Mutating a minibinder against an Abiotrophia DUF1310 protein

The starting design is a 77-residue minibinder with four helices, and the model cannot settle on where it sits against its target, a DUF1310 family protein from Abiotrophia. All structures and binding outcomes here are computed predictions, not laboratory measurements.

Target sequence: MADKKEKKSFLSRWGLLIFYVGMLLLPVGTHIWRHWQIEAEINRTLHSEEVQKKIEEDLKWREPKAFEAGGKIQSYTINYESKRIHPMGGIVFRAYINGDKTLTISFILDKNVQTEEYSLSSSVSKELSRLLEKAKSD

Starting design: GPYAKFSPEAARAFETLDRFKRGEVSANDAALAIFVLENQIEDNPDDADLKRQAYRAMDELMQDPRFREYRRKKFGQ

In silico complex, binder last:
């Protein structure tokens, strides 16, 4: 009698404790998992052929001879560690032109919620802007 | 132009924001202009006039009802 009553009380208290601890830990675990999933999706998008193609189109729009003999732009290197979510929307990241960290270009990649297509826009650093202006003069 | 003292990138961004005030360009174009100005501030940390004018323009944009509706549709749907 006493042993059964004592075991039920013990199991009830430990079950309640496990339940409360589990209720506290599940929301934290779910939040961390969702954050990791979002981060992985951003990384997959930035490595996609679609984004690579849009970068090349942007650079050729700025300099038609890009990646050709005599062009000022010969290569680009994405800095994947620079990626961030912009407060006004979109994914921002940087790249270096010709392996030169002073020749920086920033990109913003934004998803159209209606068509689900990405669009890319860019901003060139002062040094890259000077390089491109010299190309127009020559 | 009134923005000639700034880089060509910054000048175009300020002009785009002026055109947005006049209803000539979309709220998406205004958002992209703000992205450009933020990068220009980062690239030109010693240009206090650029920073002052860019932050003023950003504040004005965030108060514009058309831009607030654009953000609501983009993030509030």
């Amino acid at each position: 009698m006493a042993d059964k009553k004592e075991k039920k009380s013990f199991l009830s208290r430990w079950g309640l404790l496990i339940f409360y601890v589990g209720m506290l830990l599940l929301p934290v675990g779910t939040h961390i998992w969702r954050h990791w999933q979002i981060e992985a999706e951003i990384n997959r998008t930035l490595h996609s052929e679609e984004v690579q193609k849009k970068i090349e189109e942007d650079l050729k729009w700025r300099e038609p001879k890009a990646f050709e003999a005599g062009g000022k732009i010969q290569s680009y290197t994405i800095n994947y560690e620079s990626k961030r979510i912009h407060p006004m929307g979109g994914i921002v990241f940087r790249a270096y032109i010709n392996g030169d960290k002073t020749l920086t270009i920033s990109f913003i990649l934004d998803k159209n919620v209606q068509t689900e297509e990405y669009s890319l826009s860019s901003s060139v650093s002062k040094e890259l802007s000077r390089l491109l202006e010299k190309a127009k003069s020559d | 132009g009134p923005y000639a003292k700034f880089s060509p990138e910054a000048a175009r961004a300020f002009e785009t924001l002026d055109r947005f005030k006049r209803g000539e360009v979309s709220a998406n174009d205004a958002a992209l202009a703000i992205f450009v100005l933020e990068n220009q501030i980062e690239d030109n940390p010693d240009d206090a006039d650029l920073k002052r004018q860019a932050y003023r323009a950003m504040d004005e944009l965030m108060q514009d009802p058309r831009f607030r509706e654009y953000r609501r549709k983009k993030f509030g749907q």

Each round mutates the current lead, the best design so far, and is judged against it. Mutations are always in the binder, and target residues are identified as such.

Round 1. What does E9→W do in helix 1, where the glutamate has no established partner on the target?

Prediction: The mutant is inferior by the score and is dropped. Trading a negative charge for a large aromatic ring leaves the binder's placement uncertain, so contacts cannot explain the decline.

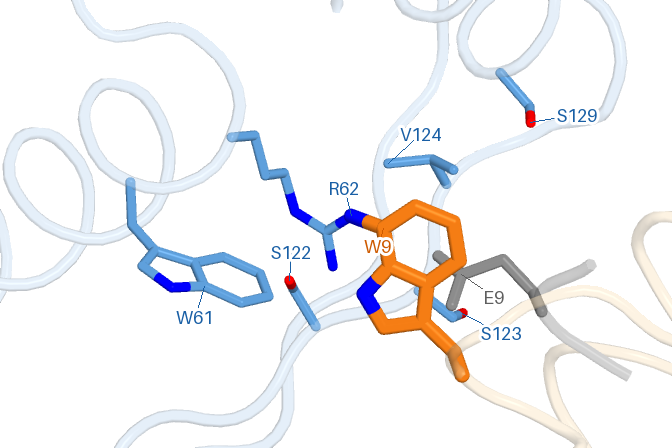
E9→W, with the old side chain in gray, the new one in orange, and target residues including W61, R62 and V124 in blue. Dashes in these pictures mark polar contacts in a single prediction; a bond that most other predictions lack is treated as absent in the text.

Round 2. How does K74→D fare, turning a long, positive side chain in helix 4 into a short, negative one?

Prediction: By the score it is inferior, and the starting design remains the current lead. Neither version docks reliably enough to show what this charge faces.

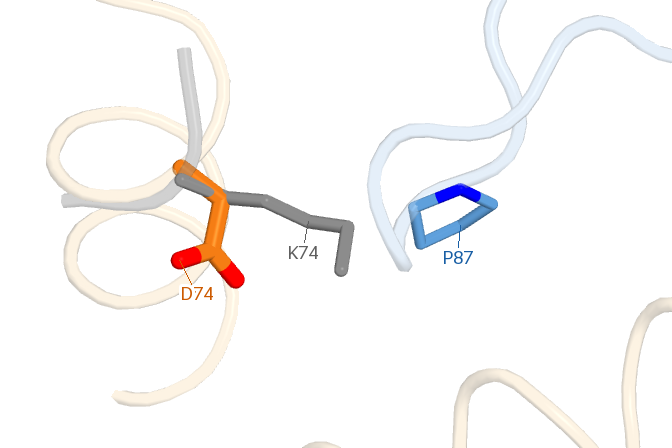
K74→D near target P87, with the old binder laid onto the new pose.

Round 3. What comes of E9→R + F35→Q + D43→E, which reverses a charge in helix 1 and, in helix 2, swaps a ring for an amide and lengthens an acid?

Prediction: The combination is inferior by the score and is discarded. No dependable interface appears, and the loss cannot be assigned to any one mutation.

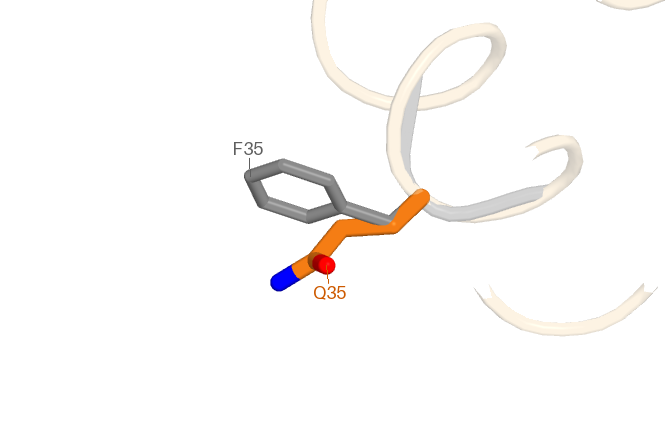
F35→Q, with the old binder laid onto the new pose and no target residue close enough to draw.

Round 4. What happens with V36→L, which keeps a helix 2 position hydrophobic while adding a carbon?

Prediction: Leucine proves inferior by the score, so valine stays. Leucine generally suits a helix better, but the docking remains unresolved and offers no reason for this result.

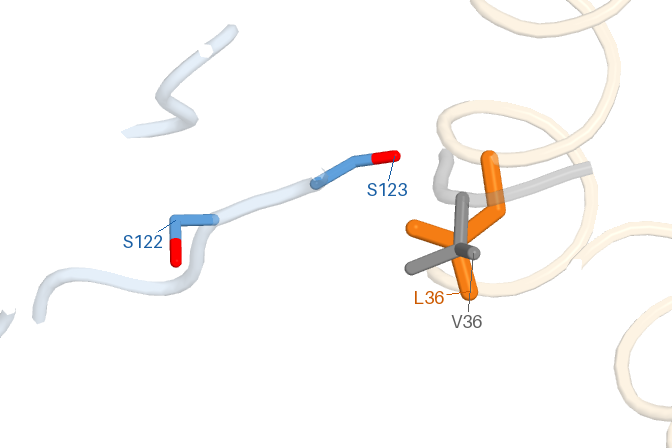
V36→L beside target S122 and S123.

Round 5. What does the helix 1 charge reversal E9→R do on its own?

Prediction: It is inferior by the score, again without a trustworthy placement. Glutamate is kept, having outranked both tryptophan and arginine, though whether charge or size matters is unclear.

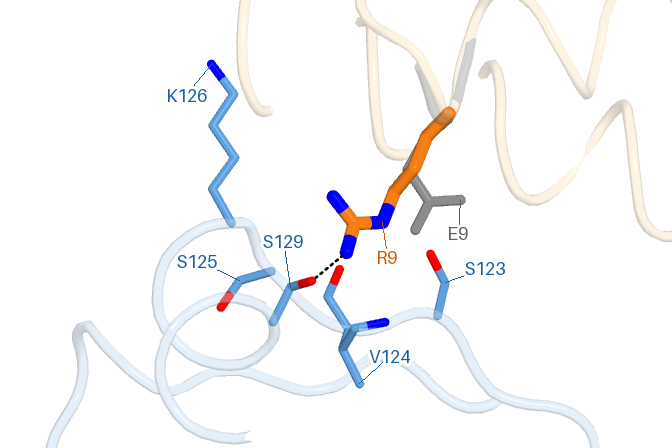
E9→R near target S123 through K126, with the old binder laid onto the new pose.

Round 6. How does K74→N compare, putting a neutral amide in place of the helix 4 lysine?

Prediction: The score marks it as inferior, and the binding arrangement is still undefined. Aspartate and asparagine both lack lysine's charge and reach and are poorer helix formers, any of which might favor the retained lysine.

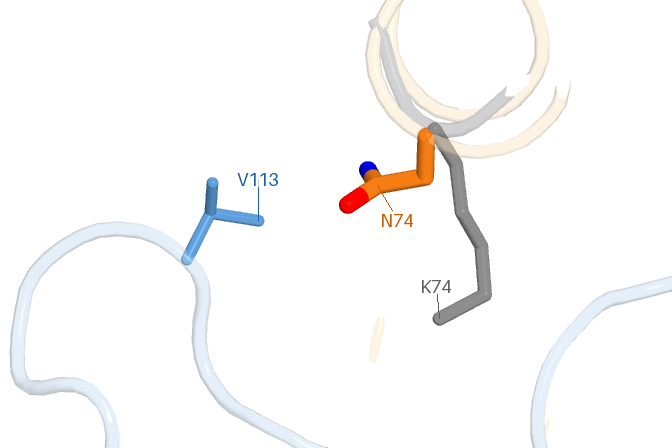
K74→N near target V113, with the old binder laid onto the new pose.

Round 7. What about I34→E + D43→L + M62→K, which puts charges at two hydrophobic positions in helices 2 and 3 and makes a helix 2 acid hydrophobic?

Prediction: This set is inferior by the score and is left behind. The new charges could disturb hydrophobic packing, but with three changes and no reliable docking, that is a guess.

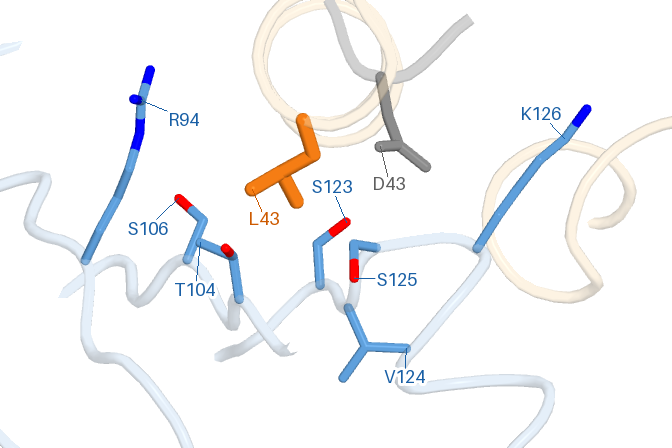
D43→L among target residues including R94, T104, S106 and K126.

Round 8. What is the effect of E42→A, trimming a helix 2 glutamate to a methyl group?

Prediction: The two designs are about level by the score, so the current lead stands. The alanine version also has no settled position on the target.

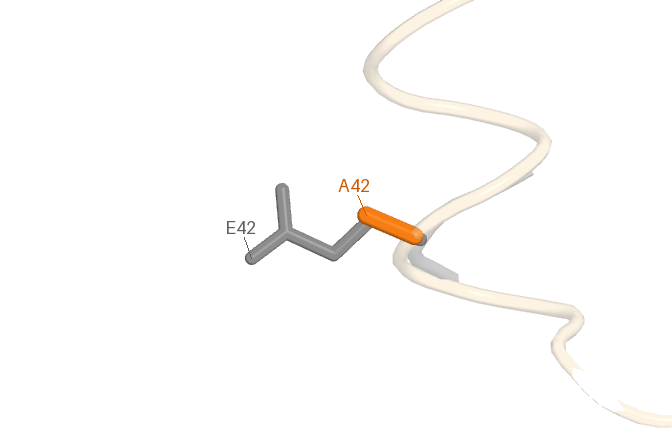
E42→A, with the old binder laid onto the new pose and no target residue within drawing range.

Round 9. How does E9→R + R56→G + R71→K turn out, pairing the helix 1 charge reversal with arginine replacements in helices 3 and 4?

Prediction: It comes out inferior by the score, remains uncertainly placed and is dropped. E9→R is unfavorable even alone, and glycine may loosen helix 3, but their shares are unknown.

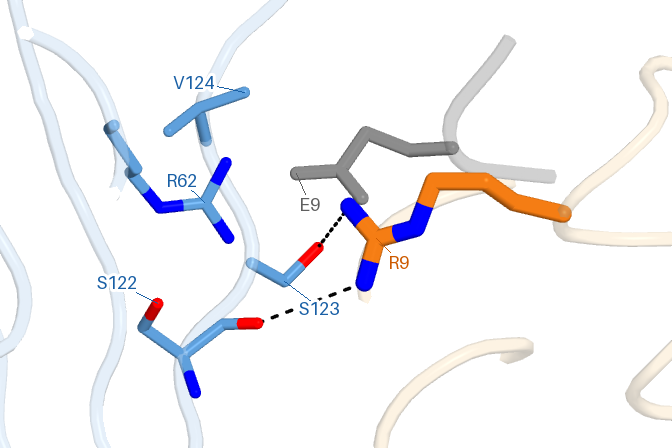
E9→R near target R62, S122, S123 and V124.

Round 10. What follows from A31→K, which replaces a small helix 2 residue that has no established contacts with a long, positive one?

Prediction: The mutant is superior by the score and becomes the current lead. The binder now docks in a defined way. K31 forms a salt bridge with target D110, hydrogen bonds to the backbone of target M88 and G89, and lies against M88. Lysine probably anchors the complex because its hydrocarbon stem suits methionine, while its charged tip reaches polar partners that alanine cannot.

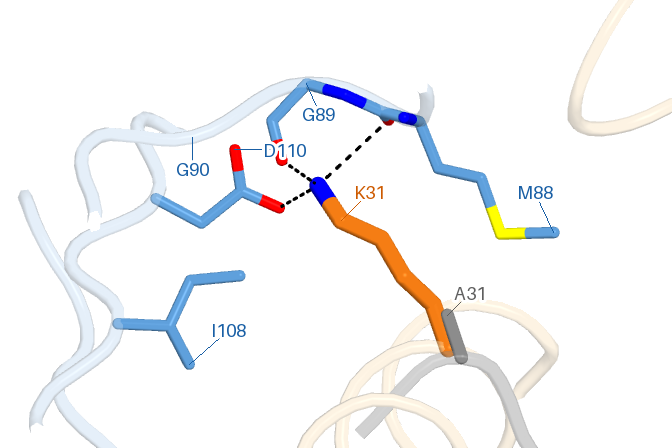
A31→K with target M88, G89, G90, I108 and D110.

Round 11. What does Q53→R do in helix 3, where the glutamine makes no consistent contact with the target?

Prediction: The score is essentially unchanged, and the mutation is not kept. Arginine finds no lasting partner either, which may be why it matters little, although binder I34 now rests against target M88.

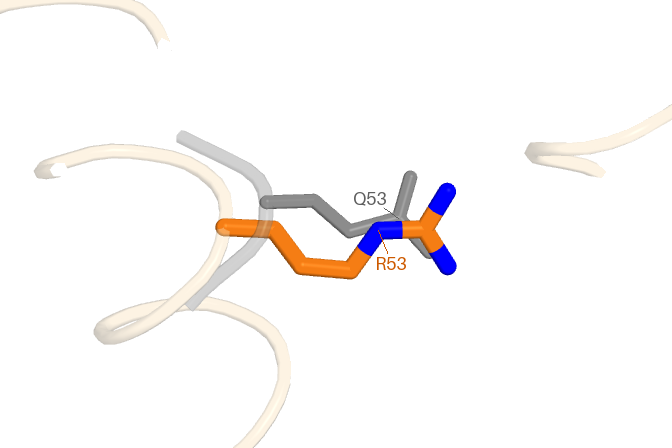
Q53→R, with no target residue near enough to draw.

Round 12. What results from F20→Y + E42→D, given that F20 in helix 1 has no regular target contact and E42 in helix 2 forms a salt bridge with target R94?

Prediction: The pair is far superior by the score, and both mutations carry forward. Y20 stays off the interface, and D42 keeps the salt bridge. Elsewhere, binder I34 and L61 settle against target M88, and binder D43 gains a backbone hydrogen bond to target K126. Binder E9 loses its salt bridge with target R62 and its hydrogen bond to the backbone of target V124. The shorter acid or the added hydroxyl may reseat the binder, but neither is tested alone.

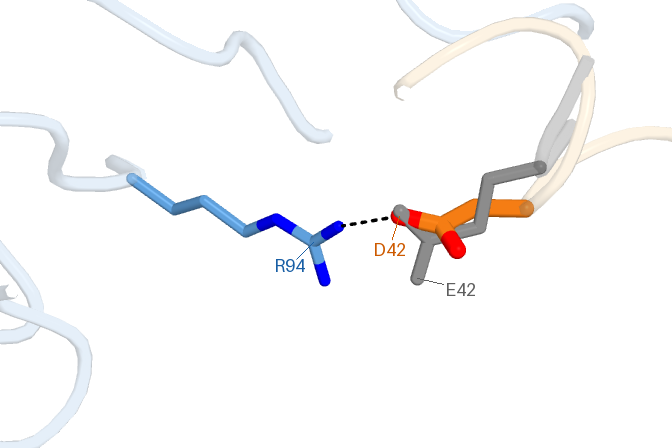
E42→D beside target R94.

Round 13. How does D43→H + K74→F fare? D43 in helix 2 lies against target K126 and hydrogen bonds to it through the backbone, while K74 in helix 4 only grazes target D110 through V113.

Prediction: By the score this design is far inferior, and it is discarded. H43 rests on target S125 instead of K126, and F74 merely brushes target V113. New contacts between binder E9 and target S123 do not compensate. Removing an acid near a target lysine and a base near a target aspartate plausibly spoils the charge match, though either mutation could dominate.

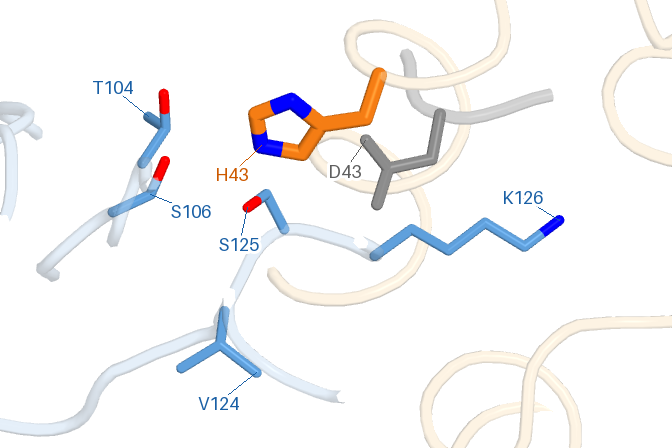
D43→H with target T104, S106, V124, S125 and K126.

Round 14. What happens when F35→W enlarges the helix 2 ring that nestles against target V92, S106, F107, I108, S122 and S123?

Prediction: Tryptophan is inferior by the score, so phenylalanine stays. W35 covers much the same patch but trades target V92 for S121. The binder also loses three links: N39 to target S106, D42 to target R94, and L61 to target M88. The larger ring seems to overfill the site and nudge other residues off their partners.

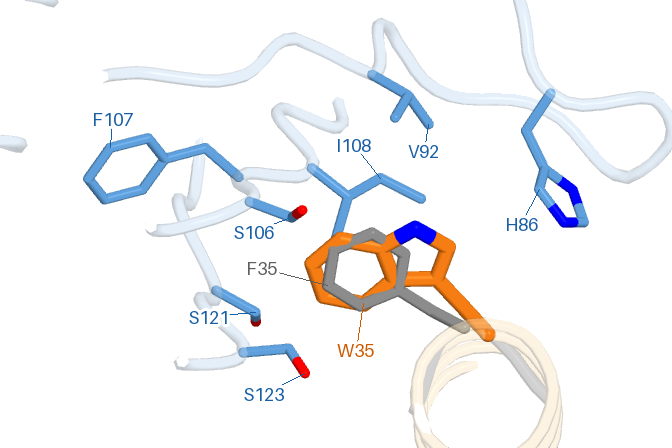
F35→W among target residues including V92, S106, F107, I108 and S121.

Round 15. What does Q77→V do at the binder's C-terminal end, where the glutamine has no stable contact with the target?

Prediction: Valine is superior by the score and joins the current lead. It has no stable contact itself, but binder M58 now meets target M88, and binder K74 meets target N112. The benefit is presumably indirect, with no clear mechanism.

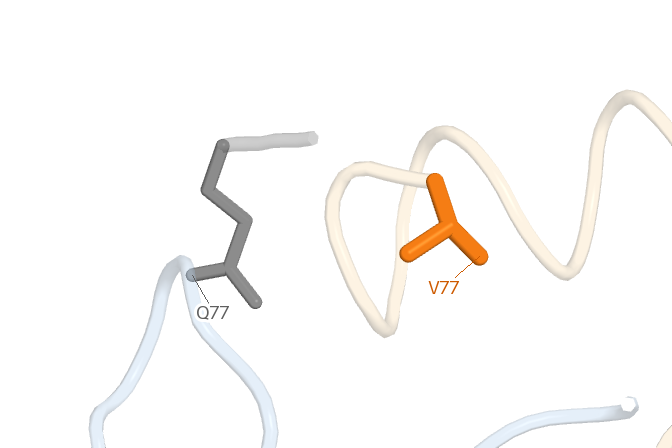
Q77→V, with the old binder laid onto the new pose and no target residue close enough to show.

Round 16. What comes of E9→A + K51→R + V77→Q? E9 in helix 1 just brushes target S129, while K51 in helix 3 and the terminal V77 have no persistent target partners.

Prediction: The trio is superior by the score and is adopted, restoring the original glutamine. A9 and R51 make no steady contacts, Q77 skims target P87, M88 and G89, and binder M58 eases away from target M88. These contacts do not explain the gain. Since valine outranks glutamine in round 15, the other mutations or their combination may be responsible.

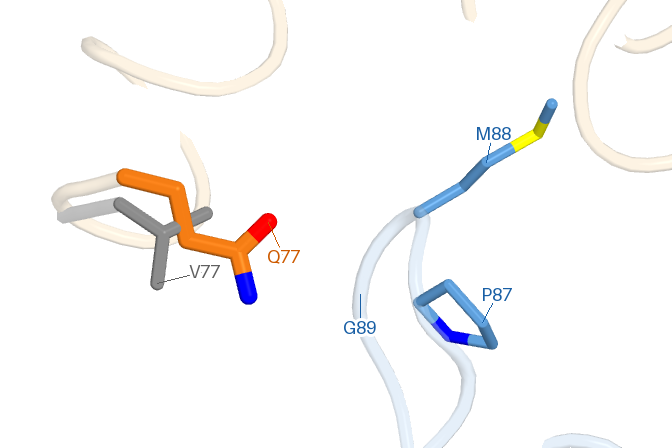
V77→Q near target P87, M88 and G89.

Round 17. How does F75→L + G76→Y compare, where F75 in helix 4 presses against target G89 and D110, and G76 in the tail lightly touches target V113?

Prediction: The pair rates as inferior by the score and is dropped. L75 only grazes target H86, P87 and G89, and Y76 finds no regular partner. Binder R71 gains packing against target M88, but binder K74 loses its contact with target N112 and its backbone hydrogen bond with target V113. A flat ring may cover this surface better than leucine, or glycine may give the tail flexibility it needs.

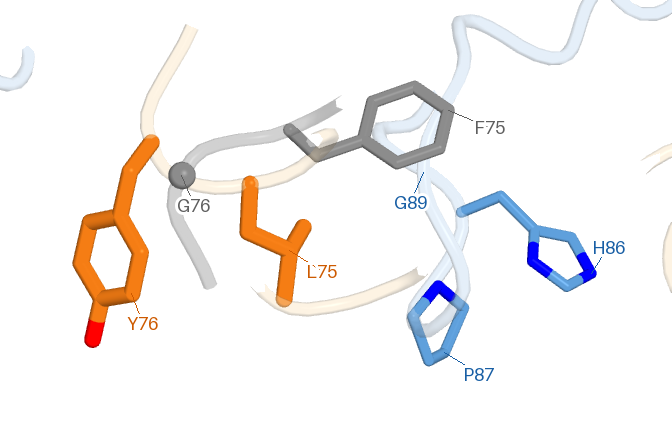
F75→L + G76→Y near target H86, P87 and G89, with the old binder laid onto the new pose.

Round 18. What is the effect of K31→N + M58→I + F75→D? K31 in helix 2 engages target M88, G89 and D110, M58 in helix 3 skims target M88, and F75 in helix 4 covers target G89 and D110.

Prediction: The result is far inferior by the score, and the current lead stands. The model can no longer place the binder reliably. Asparagine lacks lysine's reach and charge, and D75 may be repelled by target D110, so two neighboring anchors probably fail together. The part played by each mutation, including M58→I, is not isolated.

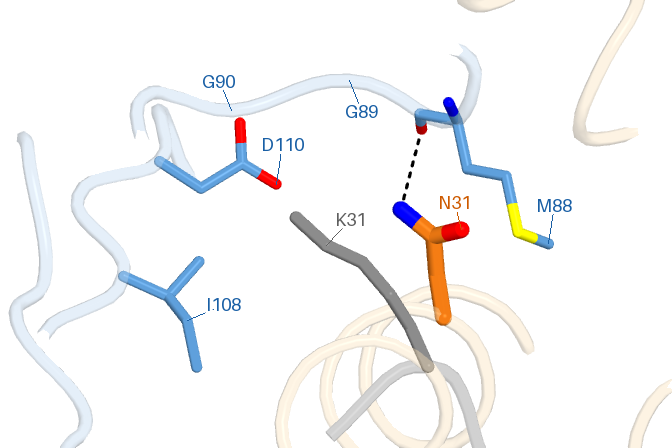
K31→N with target M88, G89, G90, I108 and D110.

The best design overall comes from round 16 and carries E9→A + F20→Y + A31→K + E42→D + K51→R. It is far superior to the start by the score, and its interface is predicted with confidence.

Final design: GPYAKFSPAAARAFETLDRYKRGEVSANDAKLAIFVLENQIDDNPDDADLRRQAYRAMDELMQDPRFREYRRKKFGQ

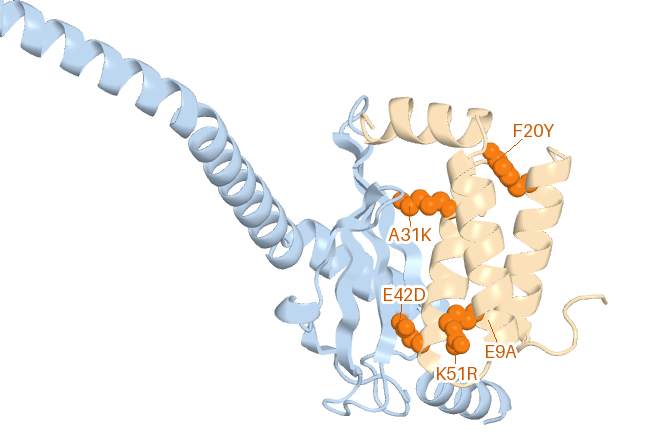
The final complex, with the target in pale blue, the binder in pale orange and side chains that differ from the start as orange spheres.

What does this target want from a binder? The predictions favor an interface built on helix 2, with a long, positive side chain at position 31 to reach target D110 and the backbone of G89. At position 35 they favor phenylalanine over tryptophan against the target patch around V92 and I108. Polar residues extend this face: binder E38 hydrogen bonds to target H86, N39 to target S106, and D43 and N44 to target K126. Binder Y20 and D42 are favored as a pair, although the salt bridge to target R94 is not among the final design's main contacts.

Around target M88, the models favor a hydrophobic cluster of binder I34, L61, M62 and F67. Helix 4 adds K74, which pairs with target D110 and bonds backbone to backbone with target V113, and F75, whose ring covers target G89. Binder R71 and K73 contribute hydrogen bonds to target P87 and Q114, respectively.

The predictions argue against extra bulk at position 35 and, on the evidence of combined mutations, against replacing K31, D43, K74 or F75, particularly with an acid facing target D110. Positions away from the interface can also shift predicted binding, so the whole interface deserves another look after each mutation.